# Fitting an antibody to pyrrolidone-carboxylate peptidase

The surface this antibody covers is a patchwork of proline-rich loops, a short stretch of strand and the exposed sides of helices, with charged residues scattered among nonpolar ones. It belongs to pyrrolidone-carboxylate peptidase from Alphaproteobacteria. All structures and outcomes here were computed, with binding judged from modelled interfaces and never measured.

Target sequence: MRHTVKTILVTGFSPFPGAPVNPTEKLMRRLPKRLGRNRSGACFVFHVLPTTWAGRWQVTEKLRLEIRPDAIVHFGVDGTRRTLNIETRAVNRATRVRPDAEGHSPGRPELGSGQQRARSATLPGRALLRAAGTAGAPAALSTDAGTYLCNATLWDSLGSGIPSIFVHVPSLPRGRRDRRPPFHVIEDAAVRLLQETARRLR

Starting antibody Fv: VH: EVQLVQSGAEVKKPGASVKVSCKASGYTFTKKVMHWVRQAPGQGLEWMGRINPNSGATNYAQKFQGRVTMTRDTSISTAYMELSRLRSDDTAVYYCARGIMDYWGQGTLVTVSS VL: QSVLTQPPSVSEAPRQRVTISCSGSSSDFESLYVHWYQQLPGKAPKLLIYYNFLRAAGVSDRFSGSKSGTSASLAISGLQSEDEADYYCAAVDEARASTVFGGGTKLTVL

Predicted starting complex, target first:
């Protein structure tokens, strides 16, 4: 029996105006230390994406072509969330009223030129939700990743045919009265979620 | 074809101001930020700031805060950089560059001498 | 506020490989994207590498970029005499909408 090591591409986003601290960038630095090499039968590759329309696409496309991953898990911060949200749907829309970190906006309101209006995540959201929950993280499924960089990134990866999903994380808590999960809870949840992803690729 | 065409060389006295223009063509002017970068003779590149041509919002390097003003006129696809209270060490070639600085203007020499 | 340090000069023989480093002085450097520019004498700078490792259109595959921790690198393989130029890294801070250039590196092909 031949056993092929599966490769999982994992991404976060850089800080940007509105999220000067981006926990998903820190995740990309911390997760390599937490995930053993192919003990689960998977190799994880970590990258931080730029928070620009063109750059996040160009970087992600190059990574998909060079790494040829068996699955992609994207992480992004959304300051309006209080839980981890596992995004199960991307829509064929790109907001033109919210510029990116370099002041750029999309040329068209659609991400793709075809008739497809939405793409469903191709990694098992319910199973990943349960895995994140075993770390004590508050988490939920979501069908609304918005129409900005996070949605666009999930849309593009689903369009590649590679099994993909997006995880929104809340901003880190500010002070004692903030009940959002601290970073170590987010990190633990990400570890459990990625281990479950690797298990599911077998 | 993307082009950035800058105004001509200028000679100024210390204490004066200079305003350099950068006319863009070959792309939608309002969809890319415009940077201003200078280079003193024999020296390296020095970022001065940027402007979002759609909103007019600016971000300046701390060194130039209070002396530099970046503006634009979207009707003629032109960005401007004005530097006030000029000193002899402001003698440099001034460049505009769009976006990730994938396209640069030809440069404008500003000489500050008494 | 970031300071980017590049060696003032590097030299190497034709057809060999050279690496030009770019180091940030602060912990913030890990969050920054690095672009690389080539400047030939008397010319405006030309983009070579952006977002750490993407090659600009029309740039030879002899040029490559990487970034790890507090350091970024531009590598040039198969050195040619026309590669003699000044090379600048730039670190982009998307959160502050700001950019900083390194001091530049003069490459001599011996």
């Amino acid at each position: 029996m031949r056993h092929t090591v599966k490769t999982i591409l994992v991404t976060g986003f850089s800080p940007f105006p509105g999220a000067p601290v981006n926990p998903t960038e820190k995740l990309m630095r911390r997760l390599p230390k937490r995930l053993g090499r192919n003990r689960s039968g998977a190799c994880f590759v970590f990258h931080v994406l730029p928070t620009t329309w063109a750059g996040r696409w160009q970087v992600t496309e190059k990574l998909r072509l060079e790494i040829r991953p068996d699955a992609i898990v994207h992480f992004g911060v959304d300051g309006t969330r209080r839980t981890l949200n596992i995004e199960t749907r991307a829509v064929n829309r790109a907001t033109r009223v919210r510029p990116d970190a370099e002041g750029h906006s999309p040329g068209r309101p659609e991400l793709g030129s075809g008739q497809q209006r939405a793409r469903s995540a191709t990694l098992p959201g319910r199973a990943l939700l349960r895995a994140a929950g075993t770390a004590g993280a508050p988490a939920a499924l979501s069908t609304d990743a918005g129409t900005y960089l996070c949605n666009a990134t999930l849309w593009d990866s689903l369009g590649s045919g590679i099994p993909s999903i997006f995880v929104h994380v809340p901003s880190l808590p500010r002070g004692r009265r903030d009940r959002r999960p601290p970073f170590h809870v987010i990190e633990d949840a990400a570890v459990r979620l990625l281990q479950e992803t690797a298990r599911r690729l077998r | 074809e993307v082009q950035l065409v800058q105004s001509g060389a200028e000679v100024k006295k210390p204490g004066a101001s200079v305003k350099v223009s950068c006319k863009a063509s070959g792309y939608t002017f309002t969809k890319k930020v415009m940077h201003w970068v200078r280079q003193a003779p024999g020296q390296g590149l020095e970022w001065m700031g940027r402007i979002n041509p759609n909103s007019g919002a600016t971000n300046y390097a701390q060194k130039f805060q209070g002396r530099v003003t970046m503006t634009r006129d979207t009707s003629i696809s032109t960005a401007y950089m004005e530097l006030s209270r000029l000193r002899s060490d402001d003698t440099a070639v001034y460049y505009c560059a769009r976006g990730i600085m994938d396209y640069w203007g030809q440069g404008t020499l500003v000489t500050v001498s008494s | 506020q970031s300071v980017l340090t590049q060696p003032p000069s590097v030299s190497e023989a034709p057809r060999q490989r050279v690496t030009i480093s770019c180091s940030g002085s602060s912990s913030d450097f890990e969050s920054l994207y690095v672009h690389w520019y080539q400047q030939l004498p008397g010319k405006a700078p030309k983009l070579l590498i952006y977002y750490n490792f993407l090659r600009a259109a029309g740039v030879s595959d002899r040029f490559s970029g990487s970034k790890s921790g507090t350091s970024a690198s531009l590598a040039i393989s198969g050195l040619q005499s026309e590669d003699e130029a000044d090379y600048y890294c730039a670190a982009v801070d998307e959160a502050r909408a700001s950019t900083v250039f390194g001091g530049g590196t003069k490459l001599t092909v011996l």

Numbering is sequential along each chain. Antibody residues are marked VH or VL, and residues without either mark belong to the target. Each mutant was made from the running best and compared with it.

## 1. VL S31->G

VL S31->G, in CDR-L1, was predicted to be strongly deleterious. The serine had formed a hydrogen bond with E25 on a target helix, and the glycine mutant gave no reliable binding pose. Glycine has no hydroxyl and also makes a backbone more flexible. Either change could have mattered, and without a pose the two could not be separated.

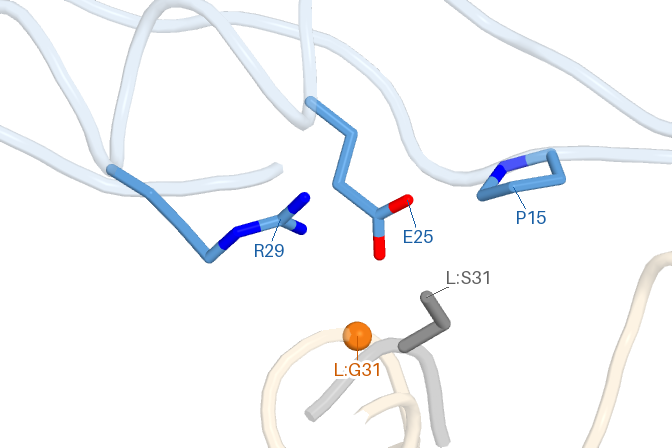
VL S31->G near target P15, E25 and R29, with the old side chain in gray, the new one in orange and target residues in blue. Each close-up shows one of several predicted models, with close polar atoms joined by dashes; the description keeps to bonds found in a majority of the models.

## 2. VL Y51->F

The calculation heavily disfavored VL Y51->F in CDR-L2. The tyrosine had rested against P50, G55 and V59 while hydrogen bonding to T52. With phenylalanine, the antibody could not be placed on the target with confidence. Since the replacement removed only the hydroxyl, that polar tip probably helped anchor the ring.

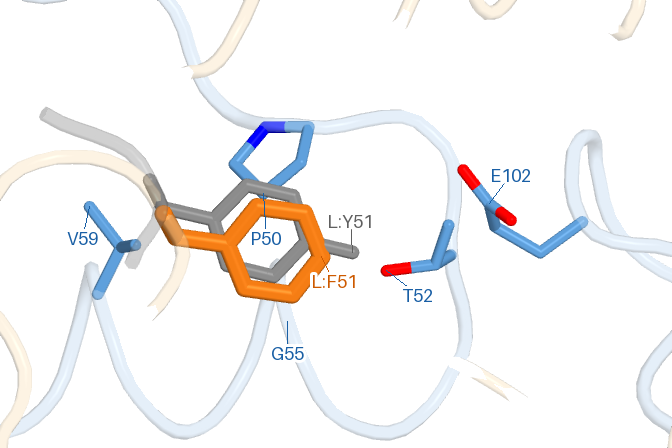
VL Y51->F with target P50, T52, G55, V59 and E102.

## 3. VH R50->A

VH R50->A, in CDR-H2, scored far below the running best. Arginine had hydrogen bonded to the backbone of A101 and lain against E102, whereas alanine made no lasting contact with the target. Elsewhere, VH K31 gained a backbone hydrogen bond with H104, and VL F53 lost touch with V59. Reaching this target loop seemed to require a long hydrogen bond donor, perhaps helped by a positive charge near E102.

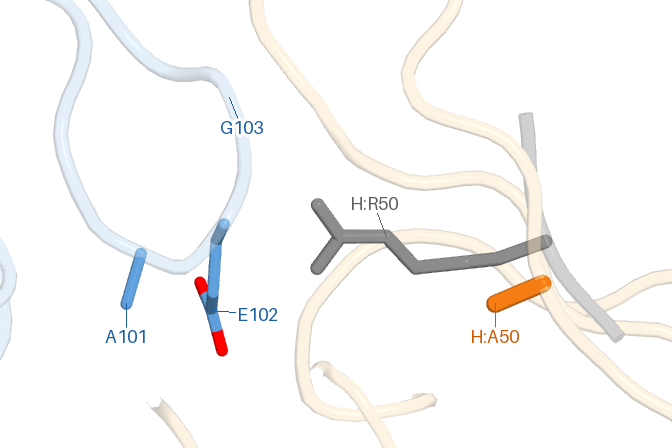
VH R50->A beside target A101, E102 and G103.

## 4. VL A97->L

VL A97->L, in CDR-L3, was predicted to boost binding greatly. Alanine had made no consistent contact, but leucine reached P17 and A101, which lie on separate target loops. Covering those nonpolar side chains likely outweighed the loss of a hydrogen bond between VL Y50 and Q58. This mutant became the running best, and the leucine was carried forward.

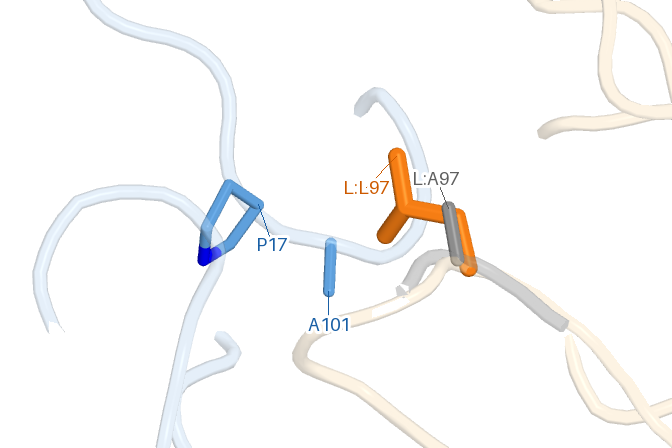
VL A97->L with target P17 and A101.

## 5. VL Y51->K

A large drop in binding was predicted for VL Y51->K. In the running best, the tyrosine lay against P50, G55 and V59 and hydrogen bonded to both T52 and E102. The lysine mutant yielded no trustworthy pose. Lysine could in principle pair with a glutamate, but its flexible, charged side chain was presumably a poor substitute for a flat ring on this largely nonpolar patch.

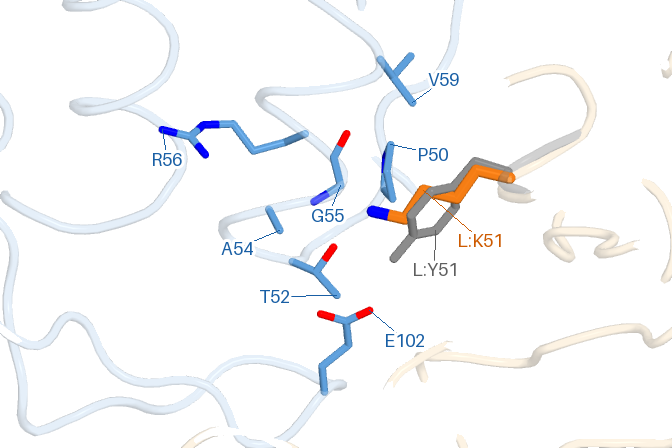
VL Y51->K, laid onto the earlier design's pose, with target P50, T52, A54, G55, R56, V59 and E102.

## 6. VL F53->V

VL F53->V, in CDR-L2, was predicted to diminish binding. Phenylalanine had spread across H47, V59, K62 and L63, while valine touched only K62. Nearby, VL Y51 lost its contact with V59 and gained packing against T52, and VL Y50 recovered its hydrogen bond to Q58. Valine kept the position hydrophobic but was probably too short to cover the surface between strand and helix.

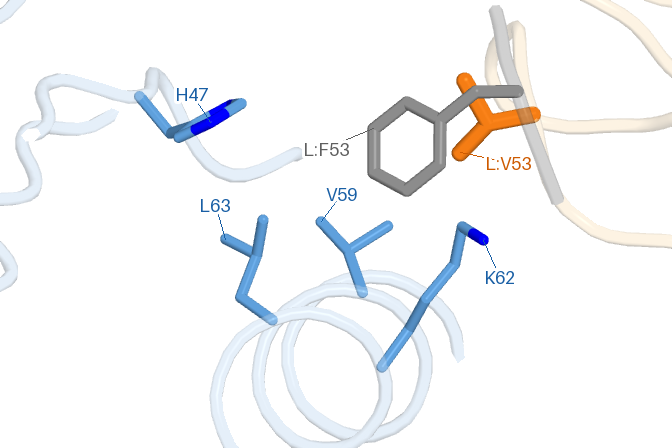
VL F53->V with target H47, V59, K62 and L63.

## 7. VL Y51->T

VL Y51->T was strongly disfavored by the calculation. Threonine retained the contact with P50 but lost the tyrosine's packing against G55 and V59, along with its hydrogen bonds to T52 and E102. VL L54 also came away from V59. Taken with the phenylalanine and lysine mutants, this suggested that the site needed both a ring and a hydroxyl held at its far end.

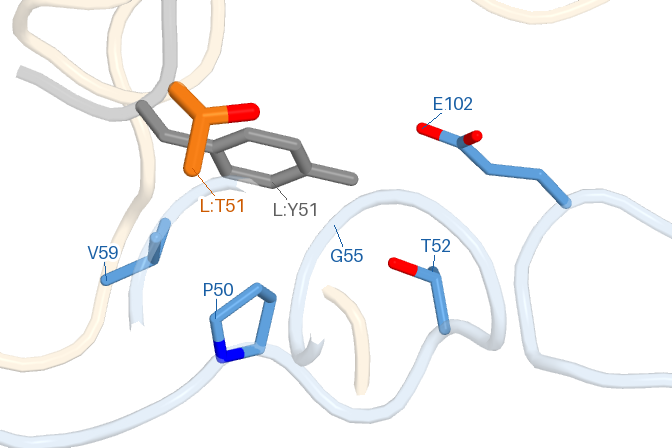
VL Y51->T with target P50, T52, G55, V59 and E102.

## 8. VL Y33->L

VL Y33->L, in CDR-L1, was predicted to be roughly neutral. Tyrosine had packed against S14 and P50 and hydrogen bonded to the backbone of V48 and L49. Leucine kept only the P50 contact. VL S31 traded its hydrogen bond with E25 for packing, while VL E94 settled against T51 and VL A95 against P20.

Those gains may have offset the losses, or the tyrosine's hydrogen bonds may have been worth little. The result also hinted that the bond to E25 was not the whole story for VL S31. The leucine was not kept.

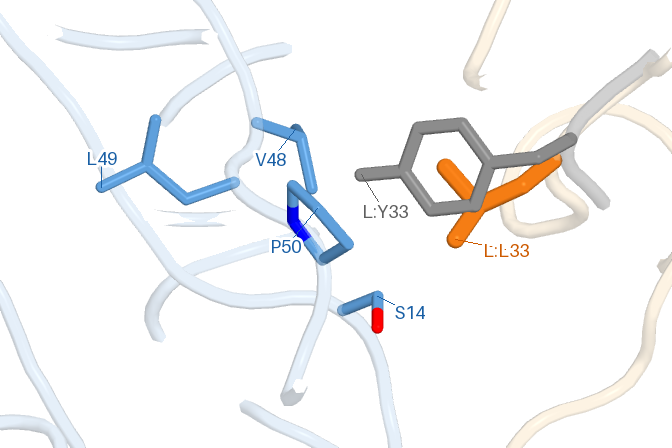
VL Y33->L with target S14, V48, L49 and P50.

## 9. VL F53->Y

VL F53->Y was predicted to diminish binding sharply. Like valine before it, tyrosine touched only K62, giving up the phenylalanine's contacts with H47, V59 and L63. Size could not be the only requirement here, because the ring was still present. The added hydroxyl may have been too bulky or too polar to sit near V59 and L63, displacing the ring.

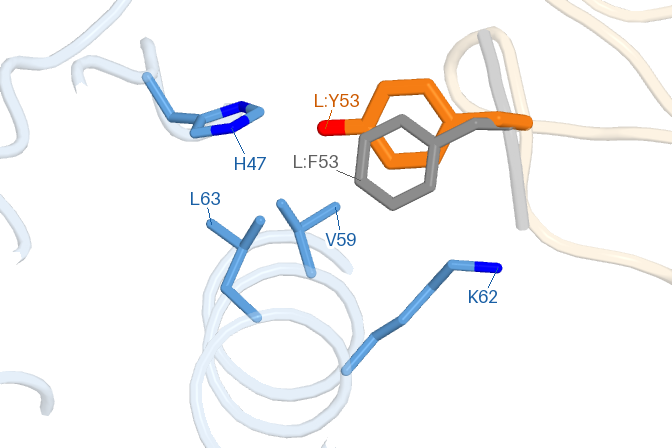
VL F53->Y with target H47, V59, K62 and L63.

## 10. VH R50->Y

The calculation placed VH R50->Y far below the running best. Arginine's hydrogen bond to the A101 backbone disappeared, and tyrosine merely grazed that residue. VH V33 also lost both its packing and its backbone hydrogen bond with E102. With alanine and tyrosine both disfavored, the arginine's combination of reach, charge and hydrogen bonding appeared to matter more than bulk.

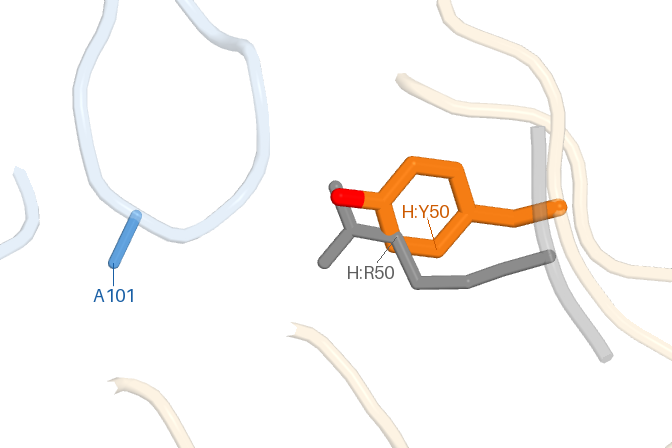
VH R50->Y beside target A101.

## 11. VL L97->F

VL L97->F was predicted to be highly deleterious. Phenylalanine touched P17 and A101 just as leucine had, and VL Y50 even regained its hydrogen bond to Q58, so the contacts did not explain the drop. One possibility is that this gap suited a medium-sized aliphatic side chain, with alanine falling short and a rigid ring fitting awkwardly.

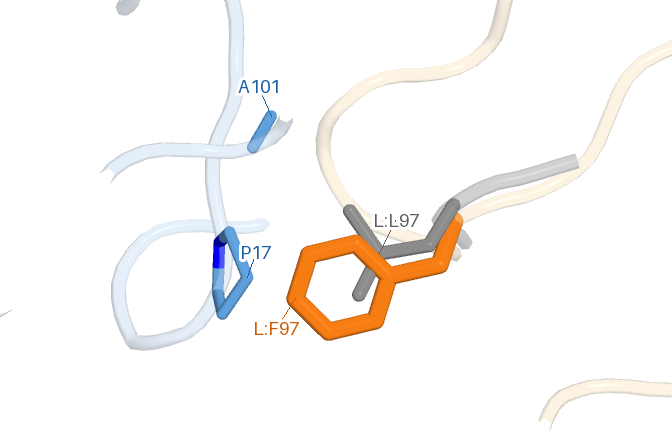
VL L97->F with target P17 and A101.

## 12. VL A95->V

The calculation disfavored VL A95->V in CDR-L3. Alanine had sat against P15 and F16, and valine kept those contacts while adding P20. The extra contact gave no obvious reason for a worse result. Valine branches close to the backbone, so it may have crowded this proline-rich target loop or strained its own.

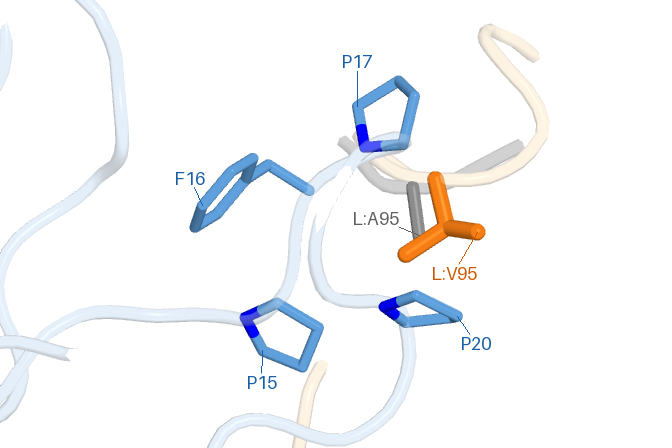
VL A95->V with target P15, F16, P17 and P20.

## 13. VL Y33->F

VL Y33->F was predicted to be beneficial. Phenylalanine preserved the packing against S14 and P50, and it lay against V48 and L49 where tyrosine had hydrogen bonded to their backbone. A buried hydroxyl must give up its bonds to water, and here it may not have recovered that cost. This reading also fitted the neutral leucine mutant, which shed the hydroxyl but covered less surface. The phenylalanine joined VL L97 in the new running best.

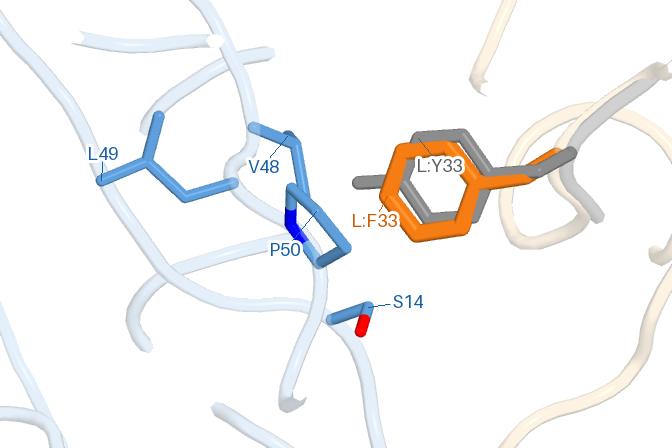
VL Y33->F with target S14, V48, L49 and P50.

## 14. VH I100->Y

VH I100->Y, in CDR-H3, scored about level with the running best. Isoleucine and tyrosine each packed against E102, and the larger side chain found no new partner. The position seemed to tolerate either shape, and the isoleucine stayed.

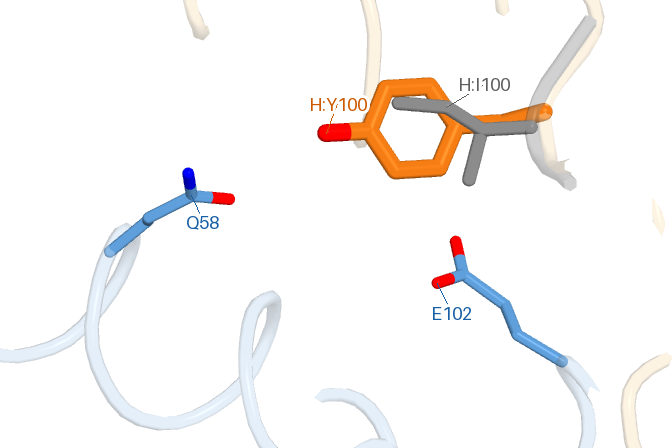
VH I100->Y with target Q58 and E102.

## The best design

The best design overall carried VL Y33->F/A97->L. It scored far above the starting antibody, and its interface was predicted with confidence.

Final sequence: VH: EVQLVQSGAEVKKPGASVKVSCKASGYTFTKKVMHWVRQAPGQGLEWMGRINPNSGATNYAQKFQGRVTMTRDTSISTAYMELSRLRSDDTAVYYCARGIMDYWGQGTLVTVSS VL: QSVLTQPPSVSEAPRQRVTISCSGSSSDFESLFVHWYQQLPGKAPKLLIYYNFLRAAGVSDRFSGSKSGTSASLAISGLQSEDEADYYCAAVDEARLSTVFGGGTKLTVL

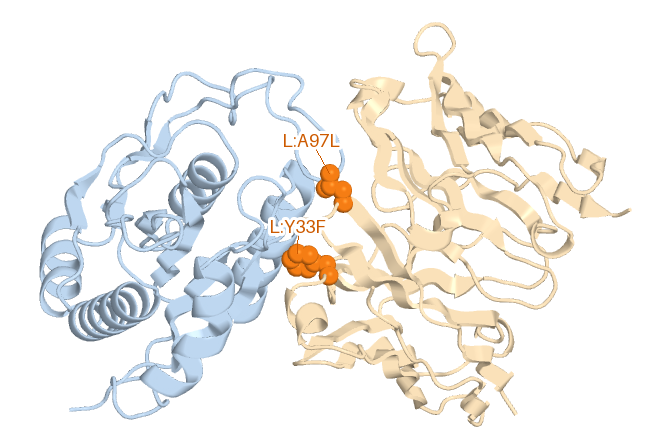
The final complex, with the target in pale blue, the antibody in pale orange and the side chains that differ from the start as orange spheres.

## What this target wants

The predictions favored an interface carried mostly by VL, with closely fitted nonpolar side chains. They preferred leucine at VL 97 to span P17 and A101, and a small alanine at VL 95 against P15 and F16. Phenylalanine was favored at VL 33, over S14, V48, L49 and P50, and at VL 53, over V59, K62 and L63.

Polar groups were favored at particular spots: tyrosine at VL 51 reaching T52 and E102, arginine at VH 50 meeting the A101 backbone, and serine over glycine at VL 31 near E25. VH 100 accepted isoleucine or tyrosine. The final model also paired VL E30 with R29 in a salt bridge and hydrogen bonded VL E94 to S14 and T51, though neither antibody residue was varied.

The calculations argued against replacing VL Y51 or VH R50, removing the side chain of VL S31, shrinking VL F53 or giving it a hydroxyl, and adding bulk beyond alanine at VL 95 or leucine at VL 97. Above all, they favored choosing each aromatic residue for its own patch of the target, with a hydroxyl at VL 51 and a bare ring at VL 33 and VL 53.